# Designing a nanobody against a chagasin family inhibitor

The target is chagasin family peptidase inhibitor I42 from Nocardioides.

Target sequence: MSSTRPRVHVVEDPAAGQVVELSAGSQLELRFRRRFSGGTWQVSGRPGHLVPLVEDSHEITFLVFSGPGEGHEAPLRLVRRRDTQGDPYEVRELRVVCAG

Starting nanobody, numbered sequentially along the chain: QVQLQESGGGLVQAGDSLRLSCAASGRDLSSDAMGWFRQAPGKEREFVAASARSTYYADSVKGRFTISRNNAKNTVYLQMNSLKPEDTAVYYCVAFVREYDPSRGRPATFDYWGQGTQVTVSS

Computed backbone of the complex, before any changes:
Amino acid sequence: MSSTRPRVHVVEDPAAGQVVELSAGSQLELRFRRRFSGGTWQVSGRPGHLVPLVEDSHEITFLVFSGPGEGHEAPLRLVRRRDTQGDPYEVRELRVVCAG
Amino acid sequence: QVQLQESGGGLVQAGDSLRLSCAASGRDLSSDAMGWFRQAPGKEREFVAASARSTYYADSVKGRFTISRNNAKNTVYLQMNSLKPEDTAVYYCVAFVREYDPSRGRPATFDYWGQGTQVTVSS
């Protein structure tokens, strides 16, 4: 059985407060530019229907699924840290809206 | 190219345990996310568990289900404990494979699905 090509919603350098409209069964791909100060973006909070599939220094990719909706209203919270145990020095929250 | 085969489903009583297996063939998936979804009759398919960089679970199964993998056997498992009638569903294995996407000129994540295995939990 061949796979179908996934529907991917790409967001470059997501802005604080940005609204992202997604469809069930799609993927959300966040891309981050490299910065001289270092640090990596990490997920610190997420709506329950977003499952991280890839978490790299430049990219976080989520599966977007439909299901019983705990946390559907929770923001997608991204933090930037110099190391995995440090305090974040930048925070961005996105609002995720699932159409359909 | 990638084929997934689930096994281990069946009819059990509430409170019982089952272990589902999903054997992958066609490619070594040790670096790719794999997971489980389920679909009850008349309902939408829902996420159950995923093994990626970390493990992730739906709230309804946390503490009862455990996803694990044996990369040498190219196989992912779902240990299901304390089963409830609400867990009755067809369980699907899925692999999220990073492949070069010529239309985008870069890697993308493609999903491959098994045929499903029935789990029925009687009260």
């Amino acid at each position: 059985m061949s796979s179908t090509r996934p529907r991917v919603h790409v967001v470059e350098d997501p802005a604080a407060g940005q609204v992202v409209e997604l469809s069930a069964g799609s993927q959300l791909e966040l891309r981050f530019r490299r910065r001289f100060s270092g640090g990596t973006w990490q997920v610190s909070g997420r709506p329950g229907h977003l499952v991280p599939l890839v978490e790299d220094s430049h990219e976080i990719t989520f599966l977007v699924f439909s299901g019983p909706g705990e946390g559907h209203e929770a923001p997608l919270r991204l933090v930037r840290r110099r190391d995995t145990q440090g305090d974040p020095y930048e925070v961005r929250e996105l609002r995720v809206v699932c159409a359909g | 190219q990638v084929q997934l085969q689930e096994s281990g489903g069946g009819l059990v009583q509430a409170g019982d345990s089952l272990r589902l297996s999903c054997a992958a063939s066609g490619r070594d998936l040790s670096s790719d996310a794999m997971g489980w979804f389920r679909q009850a009759p008349g309902k939408e398919r829902e996420f159950v568990a995923a093994s990626a960089r970390s493990t992730y679970y739906a709230d309804s199964v946390k503490g009862r289900f455990t996803i694990s993998r044996n990369n040498a056997k190219n196989t992912v498992y779902l240990q299901m404990n304390s089963l409830k009638p609400e867990d009755t569903a067809v369980y699907y294995c899925v692999a999220f494979v990073r492949e070069y996407d010529p239309s985008r000129g870069r890697p993308a994540t493609f999903d491959y699905w098994g045929q499903g295995t029935q789990v029925t939990v009687s009260s």

All structures and effects on binding here are computed predictions, not measurements.

## A33M+R106H+T109L+F110Y

Problem: How does the starting binder respond to one CDR1 and three CDR3 substitutions?

Solution: The variant scores far below the start. Originally, A33 touches target L53, R106 lies against target R31, T109 makes a backbone hydrogen bond to target Q27, and F110 rests on target R5. The variant has no reliable binding pose, so no single substitution can be blamed.

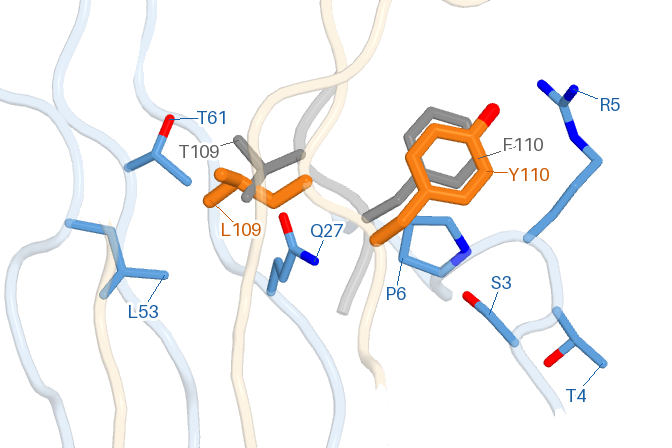
T109L and F110Y near target R5 and Q27, with old side chains gray, new ones orange and target residues blue. The close-ups each come from a single predicted structure, whose polar contacts are dashed; the description keeps to bonds found in a majority of the models.

## F96V

Problem: What happens when a CDR3 aromatic ring becomes a small, branched side chain?

Solution: This is expected to hurt greatly. F96 covers L53 and L63, two hydrophobic residues on the target's strands. With valine the complex cannot be modelled confidently, perhaps because it is too short to span them.

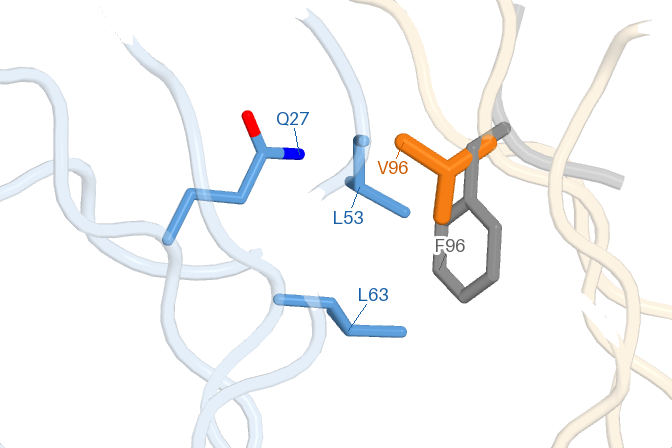
F96V beside target L53 and L63.

## R98D+T109N+D111S

Problem: What follows from rearranging charges and polar groups in CDR3?

Solution: The variant falls far below the start, with no dependable pose. The T109 backbone had bonded to target Q27, while D111 only grazed the target's N-terminus. R98 had formed a salt bridge with target E59, which aspartate would plausibly repel, though that effect is not isolated.

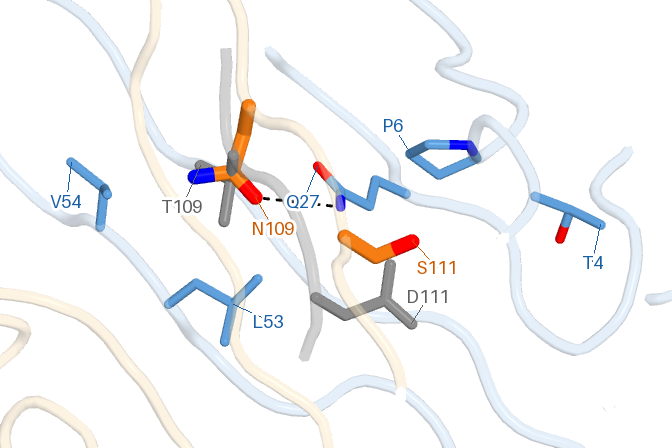
T109N and D111S near target T4, P6 and Q27.

## A52G+R106L+T109F+F110T

Problem: How does a CDR2 glycine fare alongside three CDR3 substitutions?

Solution: Together they are expected to hurt badly. A52 only brushed target P52 and L53, whereas the CDR3 residues met target R31, Q27 and R5. The new pose is too uncertain to show which change matters.

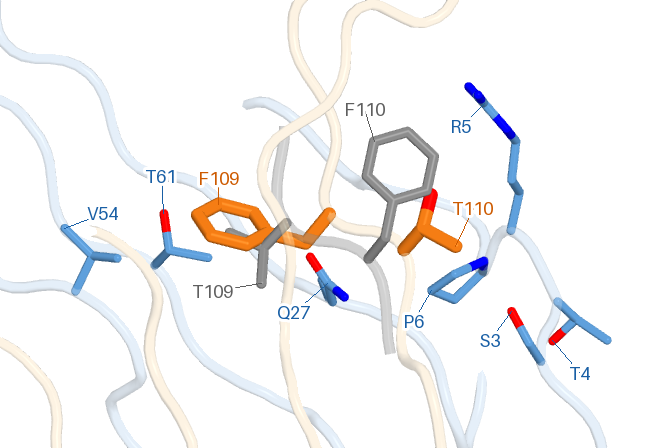
T109F and F110T near target R5, Q27 and T61.

## D111E

Problem: Does lengthening a CDR3 acid by one carbon matter?

Solution: D111E scores above the start and becomes the current lead. Where aspartate made only glancing contact, glutamate lies against target P6, hydrogen-bonds to target Q27 and pairs its backbone with that of target T4. Since the charge is unchanged, extra reach probably explains the gain. Binder D59 also loses its close approach to the like-charged target E70.

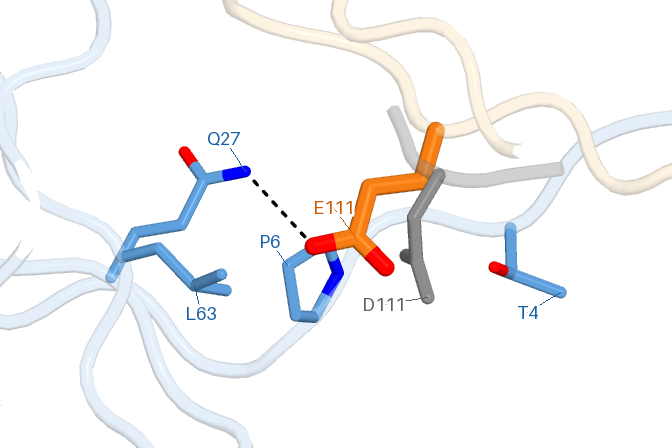
D111E with target T4, P6 and Q27.

## A33T

Problem: What does a hydroxyl-bearing side chain do at this CDR1 position?

Solution: It scores below the current lead. Threonine keeps alanine's contact with target L53 and adds a hydrogen bond to that residue's backbone, but binder E111 loses target P6. The new bond may not repay the disturbance elsewhere.

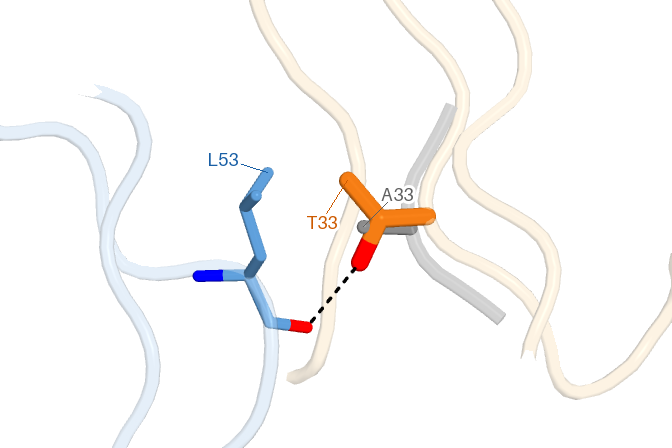
A33T next to target L53.

## S31R+A52R+T109V+F110I

Problem: What comes of two arginines in CDR1 and CDR2, plus two aliphatic residues in CDR3?

Solution: The combination is expected to help, and the current lead takes all four. Unlike alanine, R52 reaches target E55 for a salt bridge, while lying along target L53 and bonding to its backbone. V109 keeps the backbone bond to target Q27 and adds contact with target L53 and T61, as suits a nonpolar replacement for threonine.

Binder R31 and I110 make no lasting contact. Elsewhere, R98 gains a salt bridge with target D56, and D101 loses one with target R5. R52 and V109 are the likeliest contributors, but neither is tested alone.

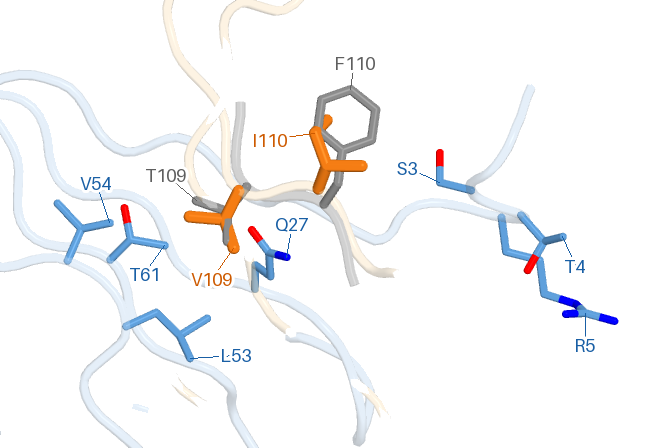
T109V and F110I near target R5, Q27, L53 and T61.

## R52K+R104Y+V109F

Problem: How does lysine in CDR2 combine with two new aromatics in CDR3?

Solution: The result scores far below the current lead. K52 retains only the bond to the target L53 backbone, and both it and binder R53 lack salt bridges to target E55. Y104 trades a salt bridge with target E29 for hydrogen bonds to target E29 and R31 and contact with target V8 and V10. F109 shifts its side-chain contact from target Q27 to V54. The lost charge pairs may outweigh these additions.

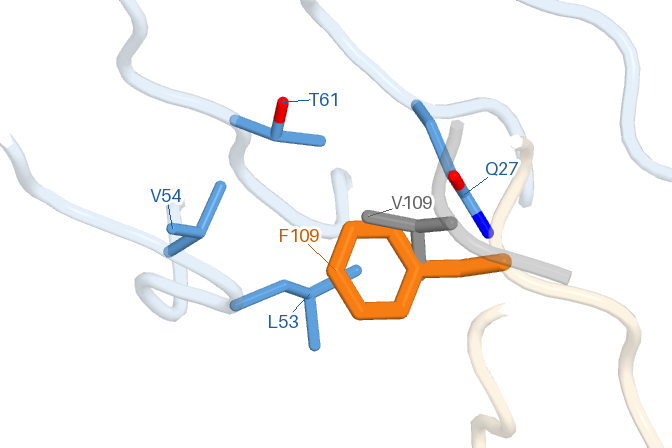
V109F among target Q27, L53, V54 and T61.

## Y56S+Y57F+R98K+R104S

Problem: What is the effect of trimming two side chains each in CDR2 and CDR3?

Solution: A large drop puts this variant below the current lead. S56 hydrogen-bonds to target R46 but gives up tyrosine's cover of target V51 and P52. F57 loses a faint touch on target F65. K98 keeps both salt bridges but leaves target V54, and S104 no longer reaches target E29. Both bridges to target E55 also vanish, so the cost is probably shared.

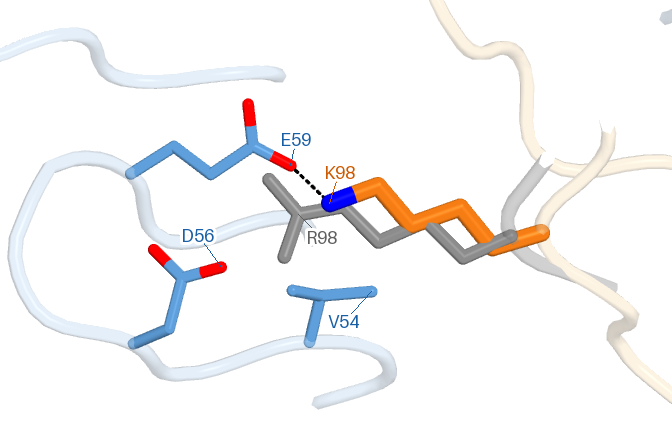
R98K with target V54, D56 and E59.

## D28T+D32Y+A33M+A58T

Problem: What happens when CDR1 is remodelled along with one CDR2 position?

Solution: This is expected to hurt. Positions 28 and 32 stay clear of the target, and T58, like alanine, just skims target F65. M33 settles against target L53 while binder R52 loses its hold there, suggesting that the two compete for space.

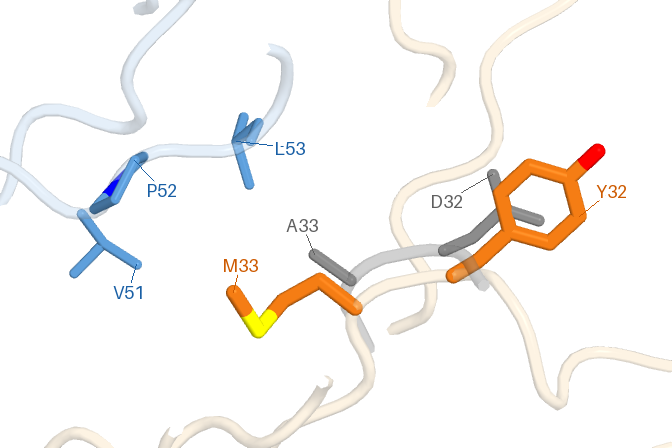
A33M and D32Y near target V51, P52 and L53.

## F96L

Problem: How does leucine compare with phenylalanine at this CDR3 position?

Solution: F96L scores far below the current lead. The ring had spanned target L53 and L63, and leucine, like valine, yields no trustworthy pose. Hydrophobicity alone appears insufficient; a broad, flat side chain may be needed.

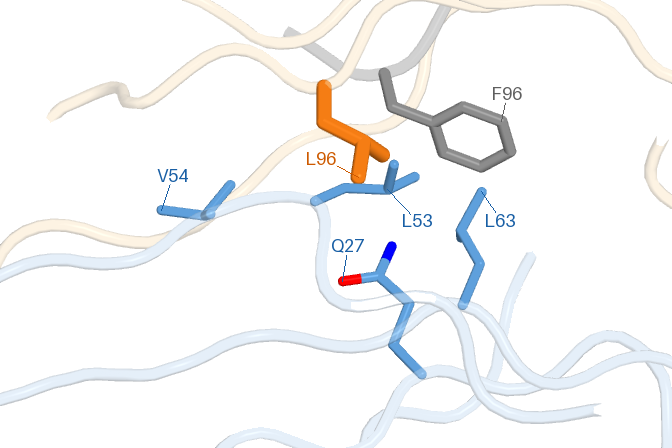
F96L beside target L53 and L63.

## A58T+F96Y+S103H

Problem: What do a CDR2 threonine and a CDR3 tyrosine and histidine do together?

Solution: The variant scores above the current lead and replaces it. Y96 preserves the ring's contacts with target L53 and L63. T58 now brushes target S66 as well as F65, and H103 grazes target R5, which serine did not reach. Binder R52 loses its bond to the target L53 backbone. These small shifts do not clearly explain the gain.

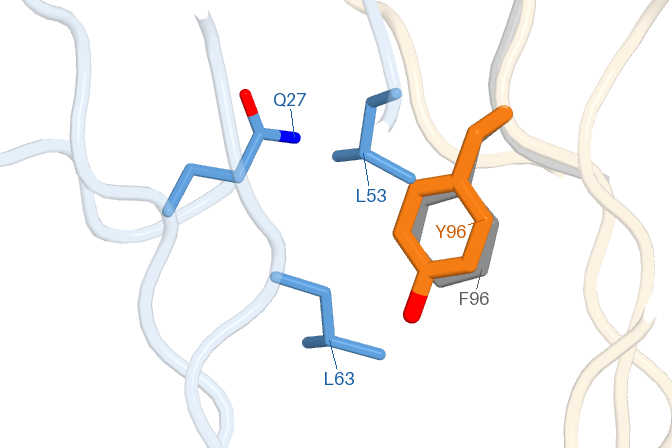
F96Y with target Q27, L53 and L63.

## R52A+Y56V+V109F+E111Q

Problem: How do two smaller CDR2 residues fare with a ring and an amide in CDR3?

Solution: They are expected to hurt considerably. A52 forfeits the salt bridge to target E55, and V56 keeps target V51 but loses P52. F109 again moves toward target V54, while Q111 exchanges target P6 and Q27 for hydrogen bonds to T4. Binder R98 also loses target V54 and D56. Several anchors seem to weaken at once.

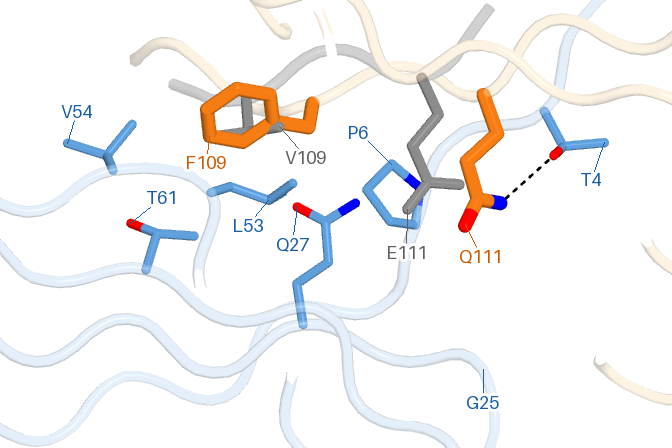
V109F and E111Q near target T4, P6, Q27 and V54.

## I110V

Problem: Does removing one carbon from this CDR3 residue matter?

Solution: The variant scores about level with the current lead, which is retained. Neither side chain holds a steady target contact, which probably explains the indifference.

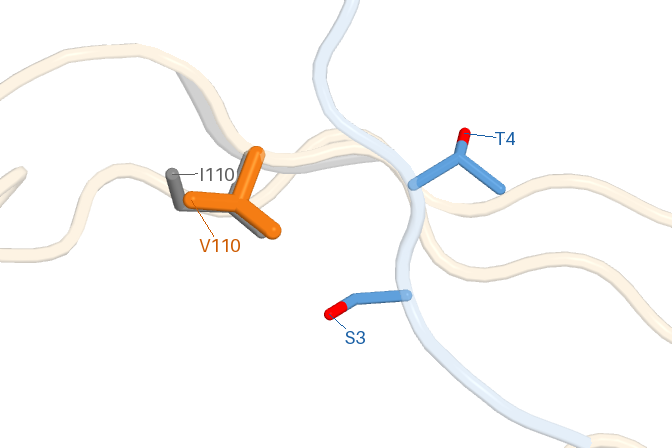
I110V near target S3 and T4.

## R52Q+R53I+Y96G

Problem: What follows from neutralizing two CDR2 arginines and placing glycine in CDR3?

Solution: The variant lands far below the current lead and cannot be placed confidently on the target. It removes both salt-bridge partners of target E55 and the ring over target L53 and L63. Either loss could be responsible.

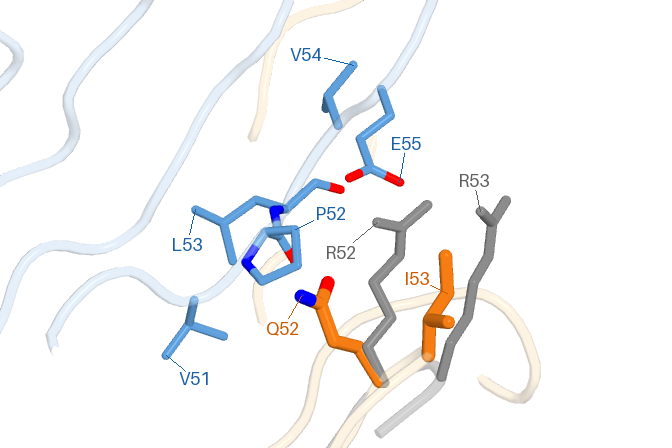
R52Q and R53I near target L53 and E55, with the variant overlaid on the earlier design's pose.

## A33L+Y56F+R98N

Problem: How do more hydrophobic CDR1 and CDR2 residues combine with a neutral residue at 98?

Solution: This set is expected to hurt substantially. L33 gains contact with target V51 and L53, and F56 covers target V51 and P52 as tyrosine did. However, the short, uncharged N98 loses the salt bridges to target D56 and E59, and binder R53 loses its bridge to target E55. The missing charge pairs are the likeliest cause.

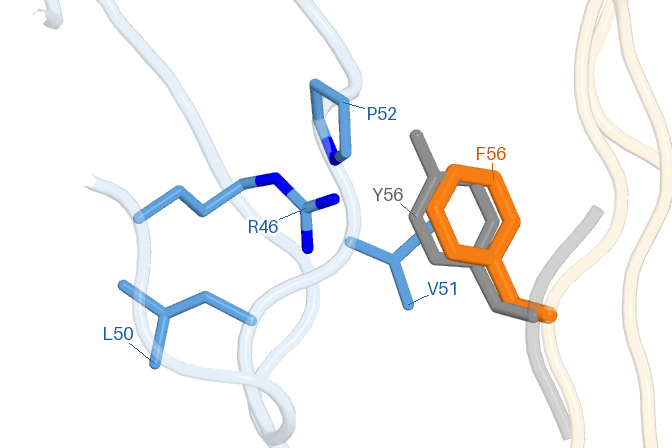
Y56F beside target V51 and P52.

## Y96H

Problem: What does a different aromatic ring do at this CDR3 position?

Solution: Histidine scores below the current lead. It still meets target L53 and L63, but binder V109 loses target T61, and E111 switches its hydrogen bond from target Q27 to T4. A smaller, more polar ring probably suits the leucines less well.

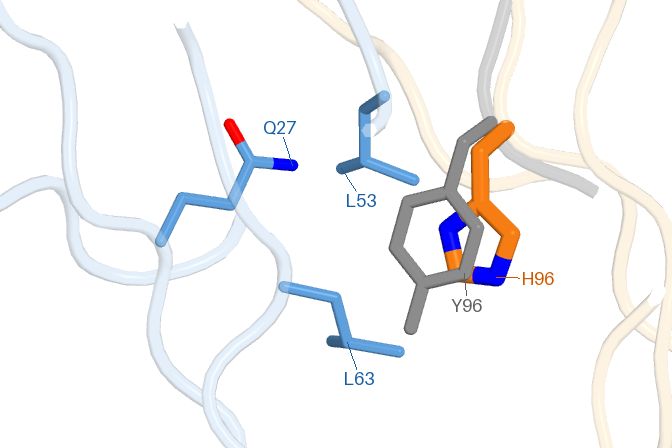
Y96H with target Q27, L53 and L63.

## R52G+R98K+G105D

Problem: How does glycine in CDR2 fare with lysine and aspartate in CDR3?

Solution: The variant scores far below the current lead. G52 abandons target L53 and E55, while K98 again keeps its salt bridges but loses target V54. Position 105 makes no steady contact either way, yet neighboring R104 loses its bridge to target E29. The combined losses plausibly account for the drop.

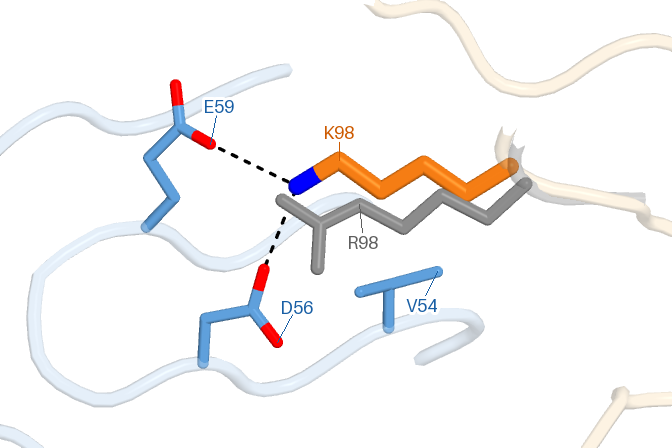
R98K near target V54, D56 and E59.

## The resulting design

The best design carries S31R+A52R+A58T+F96Y+S103H+T109V+F110I+D111E. It scores far above the start, and its interface is predicted with confidence.

Final sequence: QVQLQESGGGLVQAGDSLRLSCAASGRDLSRDAMGWFRQAPGKEREFVAASRRSTYYTDSVKGRFTISRNNAKNTVYLQMNSLKPEDTAVYYCVAYVREYDPHRGRPAVIEYWGQGTQVTVSS

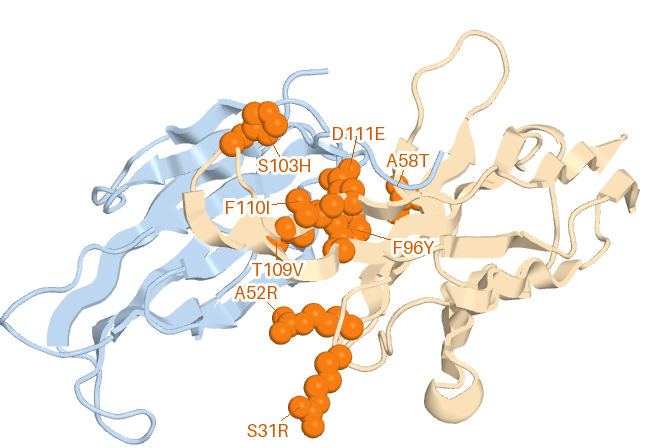
The final complex, with the target pale blue, the binder pale orange and side chains that differ from the start as orange spheres.

## What this target wants

The predictions favor nonpolar cover for the target's exposed strands. Binder position 96 wants phenylalanine or tyrosine over target L53 and L63. Around it, framework F37 and F47, together with A50 and Y56, cover target V51, P52, L63 and F65. Valine at 109 fits against target Q27, L53 and T61.

They also favor long, basic side chains facing the target's acids: R52 and R53 at target E55, R98 at D56 and E59, and R104 and R106 at E29. Support for these comes from contacts and combined substitutions. Glutamate at 111, which reaches target P6 and Q27, is expected to help on its own.

The predictions argue against valine, leucine or histidine at 96 and threonine at 33. Bulkier residues at 33, phenylalanine at 109, and replacements for R52, R98 or R104 appear only in variants that score lower, so they warrant caution, although their individual costs are unknown.